Side-chain replacements in a nanobody against a DUF695 protein

How does a protein grip a surface where oily side chains lie among charged ones, covering the former without stripping the latter of water and partners? That is the problem posed by this site on a DUF695 domain-containing protein from Hyphomicrobiales, where helical phenylalanines sit beside acidic and basic residues and a short strand. The binder is a nanobody, numbered sequentially along its chain, as is the target. All structures and outcomes here are computed, not measured.

Target sequence: MRRKGELSRAAIDHGWPFQVALPTEDERGERLRFDRDAERFCRGLHLSLAPRQHHVCRDDKWWTIYCFAEAEHAERFRKAFDGVPFDPRERGKGRSWMKWEASPKHRGP

Starting nanobody: QVQLQESGGGLVQAGGSLRLSCAASGRTRGIKMMGWFRQAPGKEREFVAAVQWKDGTTYNADSVKGRFTISRDNAKNTVSLQMNSLKPEDTAVYYCAAPFVLSVGEQPVFYWGQGTQVTVSS

Predicted complex (target, then binder):
């Protein structure tokens, strides 16, 4: 859910269109630790990571989408973490890469 | 499931050199990258350098480019950081780190070592 003052998902897709999906750990503590360490990696390499990531659901599993302003930065991240490319135009369609869900009943972590 | 052990820290004069090593043990097949972060007093932990496990591609933070060289020995599951032209600003605890993916479709995690102190005197 978007907080007051956060960029919208559409604004993120516009400014940071090169996106990488990683599976999300169910436990909140593990998710936050990984996100913090991944952000440090990006900062150290000056990768153009968006200020906010988002979550999608597929087959009752959650994924975190890491968004980049430059394609090369997204590819470095993808290789480092064995991620998969995510096309923001396919969000909610559930087909382009393994049937992503946009249903409200699958709220993000 | 993976244990990381650092060695090689110590006290060195500015302009000097030091070589850190990190050995991985346990279920090392899931390691995709190994590298180093550091944390200076009063600062947040920051990325230093890393090497891709499979193909040897290296990454370096801008602050250490040209001075630090990371290398790997896949037969021994070891990564080394050669630190040359050391500056007092390099003083920090250096942590070995490894992103780890057990299998496709599982969330990666970071494994961390205990840290080794590097102190560069002026």
């Amino acid at each position: 859910m978007r907080r007051k003052g956060e960029l919208s998902r559409a604004a993120i897709d516009h400014g940071w269109p090169f996106q990488v999906a990683l599976p999300t750990e169910d436990e909140r503590g593990e998710r936050l630790r990984f996100d913090r360490d991944a952000e440090r990696f990006c900062r150290g390499l000056h990768l153009s990571l968006a200020p906010r990531q988002h979550h999608v659901c597929r087959d009752d599993k959650w994924w975190t989408i890491y968004c980049f302003a430059e394609a090369e930065h997204a590819e470095r991240f993808r290789k480092a973490f064995d991620g998969v490319p995510f096309d923001p135009r396919e969000r909610g369609k559930g087909r382009s890469w393994m049937k992503w869900e946009a249903s409200p009943k699958h709220r993000g972590p | 499931q993976v244990q990381l052990q650092e060695s090689g820290g110590g006290l060195v004069q500015a302009g000097g050199s030091l070589r850190l090593s990190c050995a991985a043990s346990g279920r090392t097949r899931g390691i995709k990258m190994m590298g180093w972060f550091r944390q200076a007093p009063g600062k947040e932990r920051e990325f230093v350098a890393a090497v891709q496990w499979k193909d040897g591609t290296t990454y370096n933070a801008d602050s250490v480019k040209g001075r630090f060289t990371i290398s790997r020995d896949n037969a021994k599951n070891t990564v080394s950081l050669q630190m040359n032209s050391l500056k007092p600003e390099d003083t920090a605890v250096y942590y070995c780190a490894a992103p780890f993916v057990l299998s496709v479709g599982e969330q990666p995690v970071f494994y961390w070592g205990q840290g080794t102190q590097v102190t560069v005197s002026s």

Initially, the nanobody's CDR3 loop covers target P23 to E25, F34, D37 and F81. CDR1 meets target F41 and A80, CDR2 reaches L45, R76 and K79, and the framework lies along the stretch from D37 to H46. Every replacement is made in the nanobody, and each round starts from the incumbent, the best design so far.

Round 1 tries K32R+Y59H, which in predicted binding is neither a gain nor a loss. In CDR1, K32 only grazes target A80 and D82, whereas arginine forms a salt bridge with D82. In CDR2, the smaller histidine keeps tyrosine's contact with target L45 but loses R76. The two effects may cancel, and the starting design remains the incumbent.

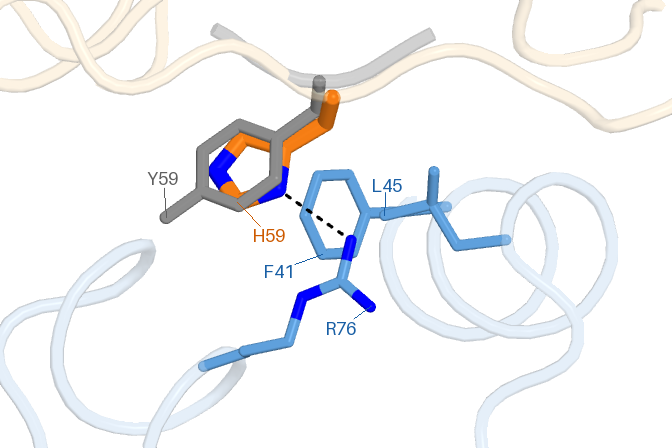
Y59H near target F41, L45 and R76, with the old side chain gray, the new one orange and target residues blue. Only one of the repeated predictions is pictured each time, with dashes for its possible hydrogen bonds; the discussion ignores those that don't recur across predictions.

In round 2, what P99W+F110A does is sharply reduce predicted binding. Both positions lie in CDR3, where P99 rests on target F81 and F110 on F34, D37 and F81. The variant cannot be placed reliably, so its contacts are unknown. Alanine removes a ring from an aromatic patch and tryptophan may crowd it; either could be responsible.

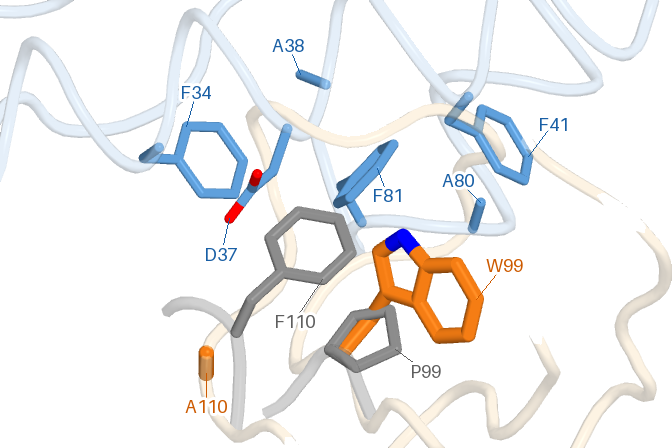
F110A and P99W laid onto the earlier design's pose, near target F34, D37, F41 and F81.

Round 3 brings M33W+Q52D+F110A, and the modelled fit is far worse than the incumbent's. Beforehand, CDR1's M33 lies against target F41 and A80, and CDR2's Q52 hydrogen-bonds to the K79 backbone. Again no dependable pose emerges. The shared F110A is a suspect, although a bulky tryptophan or a newly charged aspartate could also do harm.

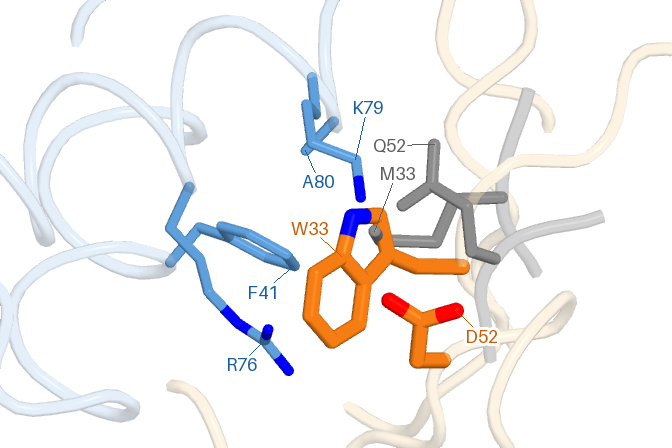
M33W and Q52D near target F41, R76, K79 and A80.

Under round 4's G105V+Q107I, the interface is expected to become stronger. In CDR3, Q107 contacts target P23, T24 and E25 and hydrogen-bonds to the E25 backbone. Isoleucine gives up that bond but stays against T24 and E25, while the nanobody's P108 picks up P23. Position 105 is marginal, brushing target P23 as glycine and K61 as valine. Nonpolar packing may outweigh the lost bond, and both replacements are kept.

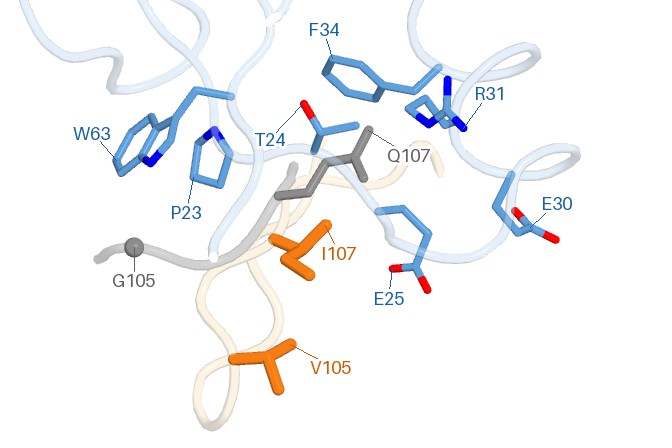
Q107I and G105V near target P23, T24, E25 and F34.

Round 5 tests V101Y+F110W, an improvement over the incumbent in predicted binding. CDR3's V101 has no steady partner, but tyrosine reaches target P23 and hydrogen-bonds to the backbone of F81 and D82. Tryptophan preserves the contacts with target F34, D37 and F81 and adds a hydrogen bond to the F34 backbone, which phenylalanine cannot donate. Framework E44 and R45 also gain salt bridges to target R40 and D37, respectively, though R45 now sits near the like charge of R40. Both replacements carry forward, with the credit undivided.

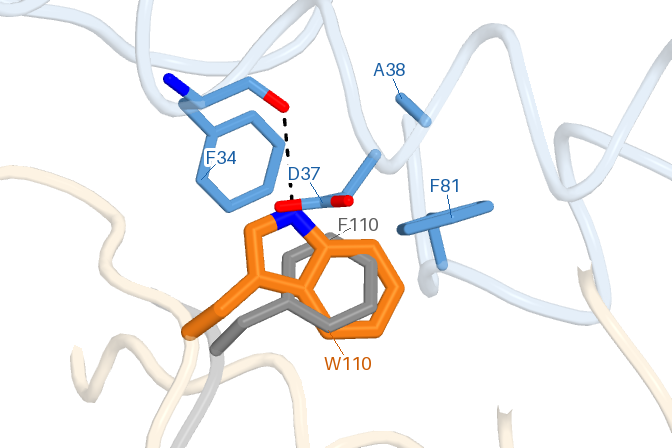
F110W near target F34, D37, A38 and F81.

The effect of Y59F+Y101I in round 6 is to boost predicted binding. Y59, by now against target F41, L45 and A80, keeps those contacts as phenylalanine but loses a hydrogen bond to the A80 backbone. I101 trades tyrosine's hydrogen bonds for packing with target L22, P23 and F34. Nanobody V104, I107 and W110 gain contacts with target K61, E30 and A38, respectively, while E44 loses its salt bridge. Better nonpolar coverage plausibly explains the gain, and this becomes the incumbent.

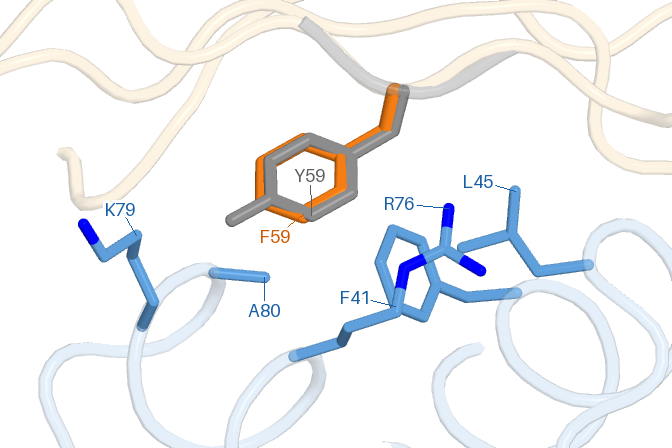
Y59F near target F41, L45, R76 and A80.

With F59L+I101L in round 7, the computed fit is far poorer. L59 retains target F41 and L45 but misses A80, and L101 retains L22 and P23 but misses F34. Nanobody K32, Q52 and K54 also lose their holds on target F81, K79 and D82, respectively. Both new side chains are hydrophobic, so shape seems to matter beyond oiliness.

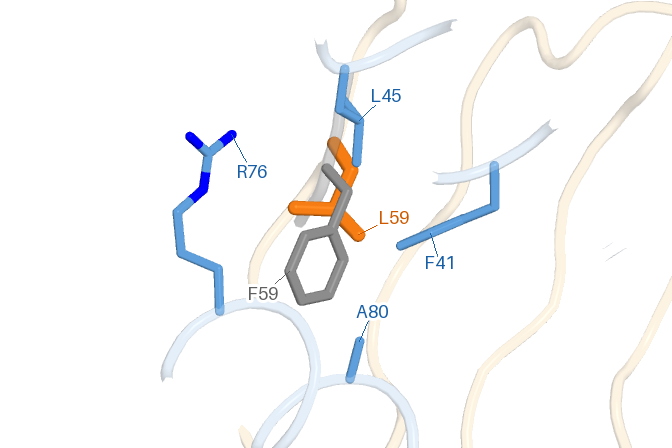
F59L near target F41, L45, R76 and A80.

Under F59I+V105A, in round 8, the interface is predicted to become much weaker, and the pose is uncertain. V105 has no steady target contact to lose. Suspicion therefore falls mainly on position 59, where a branched isoleucine may not cover target F41, L45 and A80 as a flat ring does.

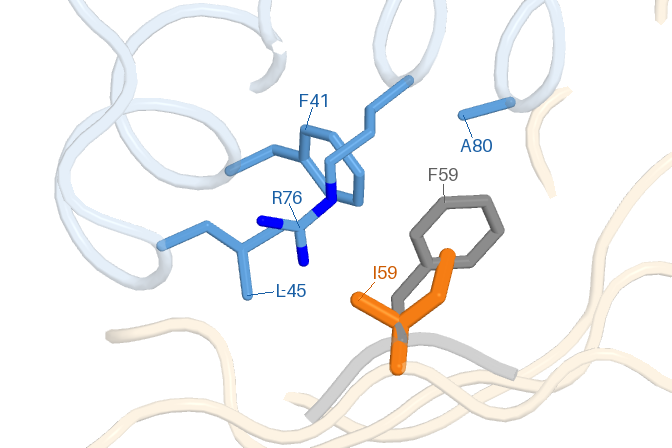
F59I near target F41, L45, R76 and A80.

Round 9 restores two original residues with F59Y+W110F, a large step backward in predicted binding. Y59 touches the same target residues as F59. F110 keeps target F34, D37 and F81 but loses A38 and the backbone hydrogen bond. Nanobody K32, K54 and P99 also lose contact with target F81, D82 and F34, respectively. The drop is large for such conservative replacements and may reflect this wider loosening.

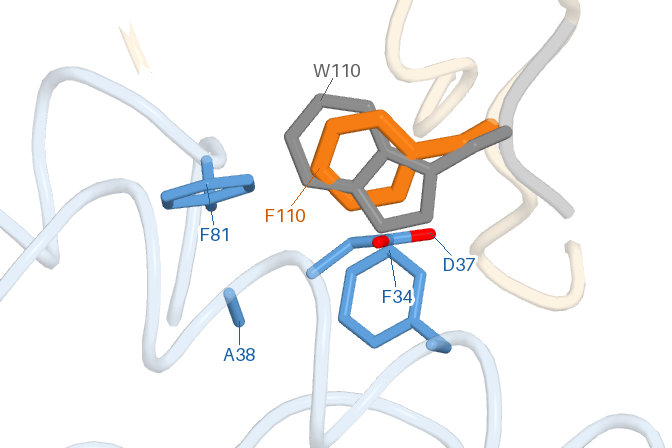
W110F near target F34, D37, A38 and F81.

What F59P+V104I does in round 10 is greatly reduce predicted binding, leaving no trustworthy placement. Proline removes the aromatic ring from target F41, L45 and A80 and may distort the nanobody's backbone. Enlarging CDR3's V104, which rests on target K61, looks milder but is not tested separately.

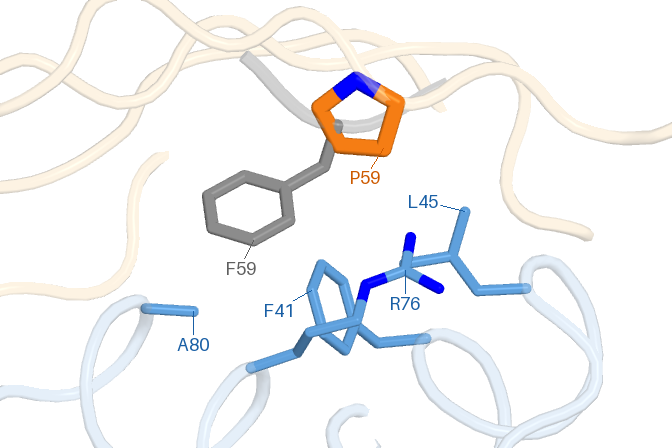
F59P near target F41, L45, R76 and A80.

For V109F+W110M in round 11, the modelled fit is much worse than the incumbent's, and the complex is poorly defined. Flexible methionine offers neither tryptophan's broad face for target F34 and F81 nor its hydrogen-bond donor. The neighbouring V109 only skims target F34, and a phenylalanine there could disturb the loop.

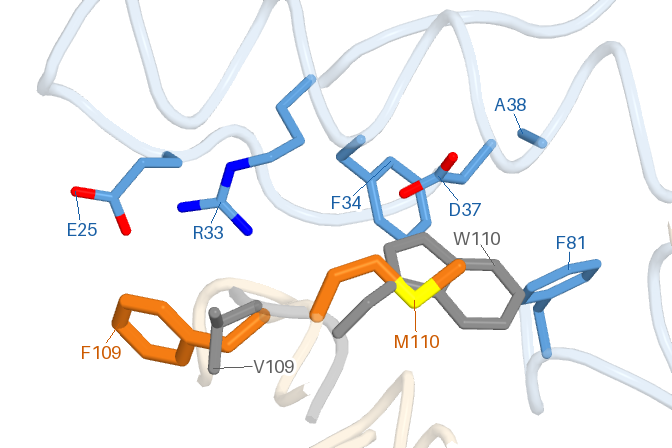
W110M and V109F near target E25, F34, D37 and F81.

Under round 12's P99D+I107M, the interface is expected to weaken greatly. In the incumbent, P99 lies against target F34 and F81, and I107 against E25 and E30; the variant has no credible pose. Burying aspartate beside two phenylalanines would be costly, although losing isoleucine's compact shape may contribute.

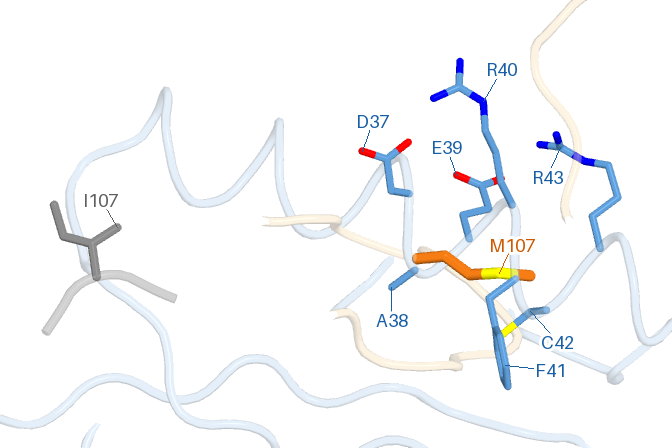
I107M laid onto the earlier design's pose, with target residues D37 through R43.

Round 13 combines F59Y+P99L+E106G, an advance on the incumbent in predicted binding. Y59 keeps target F41, L45 and A80, while L99 keeps F81 but drops F34. CDR3's E106 has no steady partner, and glycine just brushes target P23. Nanobody K32 gains a hydrogen bond to the target K79 backbone as Q52 loses one, I101 meets target D82, and I107 regains P23; K32 and M33 leave target F81. The contacts offer no single cause, though glycine may let the loop resettle. All three replacements are retained.

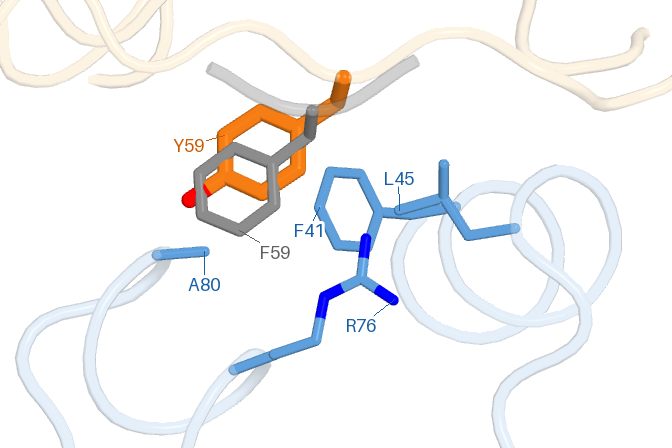
F59Y near target F41, L45, R76 and A80.

In round 14, G106R+I107V leaves predicted binding about as it was. R106 forms a salt bridge with target D82, but nanobody K32 loses its own, so the acid apparently just changes partners. The smaller V107 covers target P23, T24 and E25 as isoleucine does. The incumbent stands.

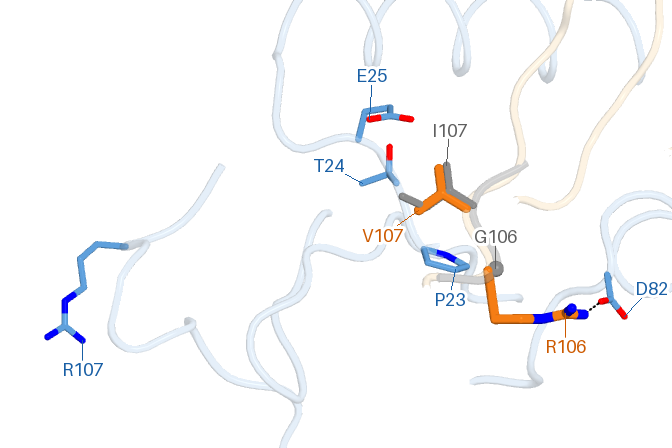
I107V and G106R near target P23, T24, E25 and D82.

With M33Y+I101Q+I107Y in round 15, the computed fit falls far below the incumbent's. Position 33 exchanges target F41 for A80, and Q101 scarcely reaches D82, against which isoleucine rests. Y107 hydrogen-bonds to target E25 and keeps P23 but loses T24. Nanobody K32 loses its bond to target K79, and P108 loses L22. One new hydrogen bond apparently cannot repay these scattered losses.

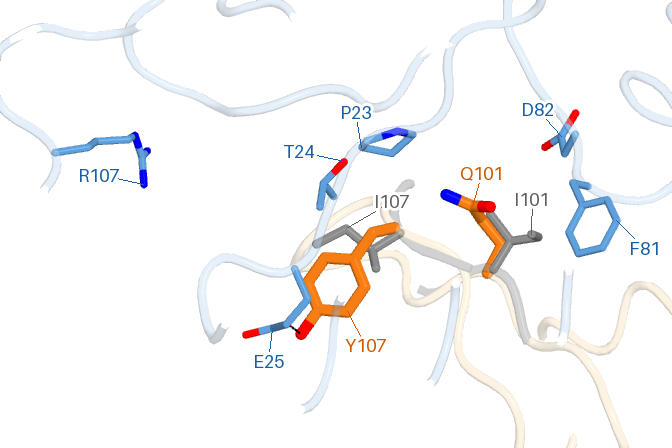
I107Y and I101Q near target P23, T24, E25 and D82.

Under Q52R+V109S in round 16, the interface is predicted to become neither stronger nor weaker. Q52 now only skirts target K79 and A80, whereas arginine lies against K79, bonds to its backbone and forms a salt bridge with D82. Nanobody D55 and T57 also engage target K79, but K32 loses both K79 and D82, suggesting another exchange of partners. Position 109 stays peripheral to target F34. Neither replacement is kept.

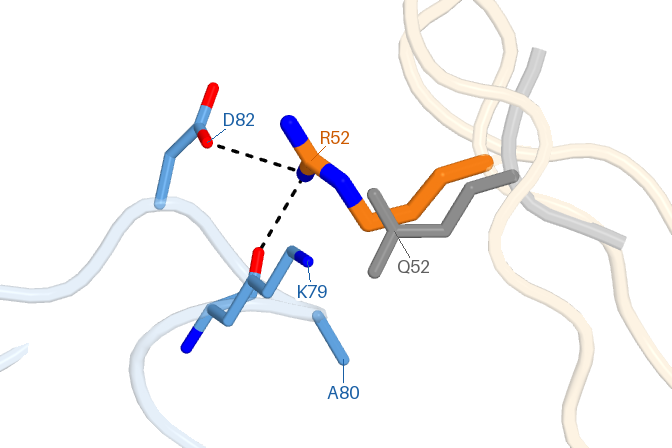
Q52R near target K79, A80 and D82.

Round 17 tries V105T+W110F, neither a gain nor a loss in predicted binding. Position 105 grazes target P23 either way, and framework F37 gains contact with target R40. F110 covers target F34, D37 and F81 just as W110 does. In this incumbent, tryptophan already lacks the hydrogen bond and target A38 contact it had going into round 9, which may be why phenylalanine now suffices. The incumbent is unchanged.

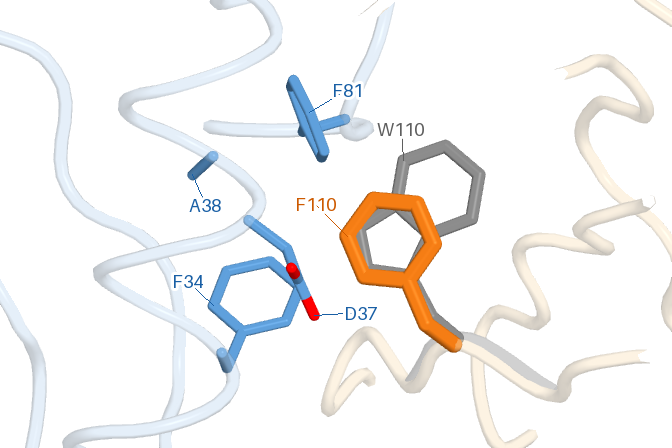
W110F near target F34, D37, A38 and F81.

What K32R+I101E+G106W does in round 18 is reduce predicted binding. R32 loses lysine's salt bridge to target D82 and its hydrogen bond to K79, while E101 puts a negative charge beside D82. W106, despite its size, only brushes target P23. Nanobody Q52 regains target K79 and L99 gains F34, but P108 loses L22. Since K32R is tolerated in round 1, charge repulsion is the likelier cause, though it is not isolated.

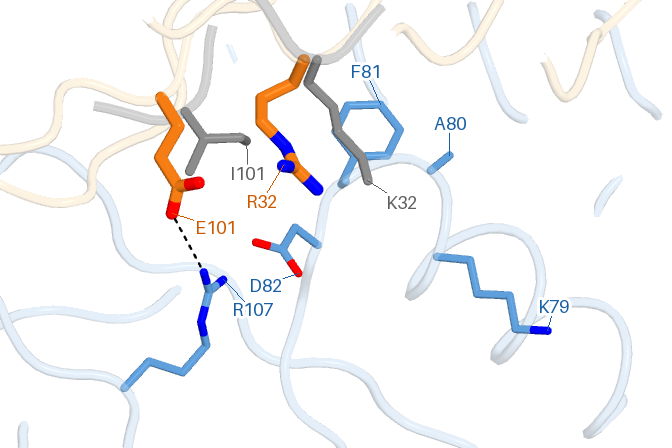
K32R and I101E near target K79, F81 and D82.

The best design is that of round 13, with a confidently modelled interface and far better predicted binding than the start. It carries P99L+V101I+G105V+E106G+Q107I+F110W, with position 59 back at tyrosine.

Final nanobody: QVQLQESGGGLVQAGGSLRLSCAASGRTRGIKMMGWFRQAPGKEREFVAAVQWKDGTTYNADSVKGRFTISRDNAKNTVSLQMNSLKPEDTAVYYCAALFILSVVGIPVWYWGQGTQVTVSS

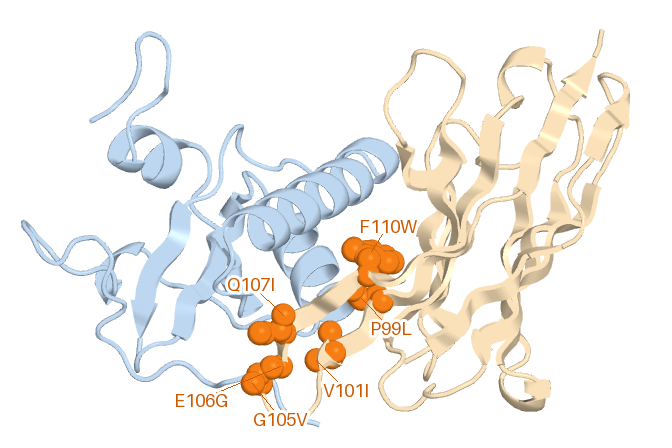
The final complex, with the target pale blue, the nanobody pale orange and side chains that differ from the start as orange spheres.

For this target, the predictions favor two aromatic anchors on the nanobody: tyrosine or phenylalanine at 59, against target F41, L45 and A80, and tryptophan at 110, against F34, D37 and F81, with phenylalanine adequate there in some settings. Around these they favor nonpolar side chains of modest size: leucine or proline at 99 on target F81, isoleucine at 101, and isoleucine or valine at 107 along target P23 to E25. Unchanged nanobody M33 and F47 cover target F41, P108 covers L22, P23 and F34, and framework R45 and D62 make polar contacts with target D37 and H46. A positive partner for target D82, here K32, fits well, but additional arginines seem only to displace it. Positions 105 and 106 contribute little direct contact. With the caution that replacements are always tested in combination, the predictions argue against nonaromatic residues at 59 or 110, acids at 99 or 101, and bulky rings at 33.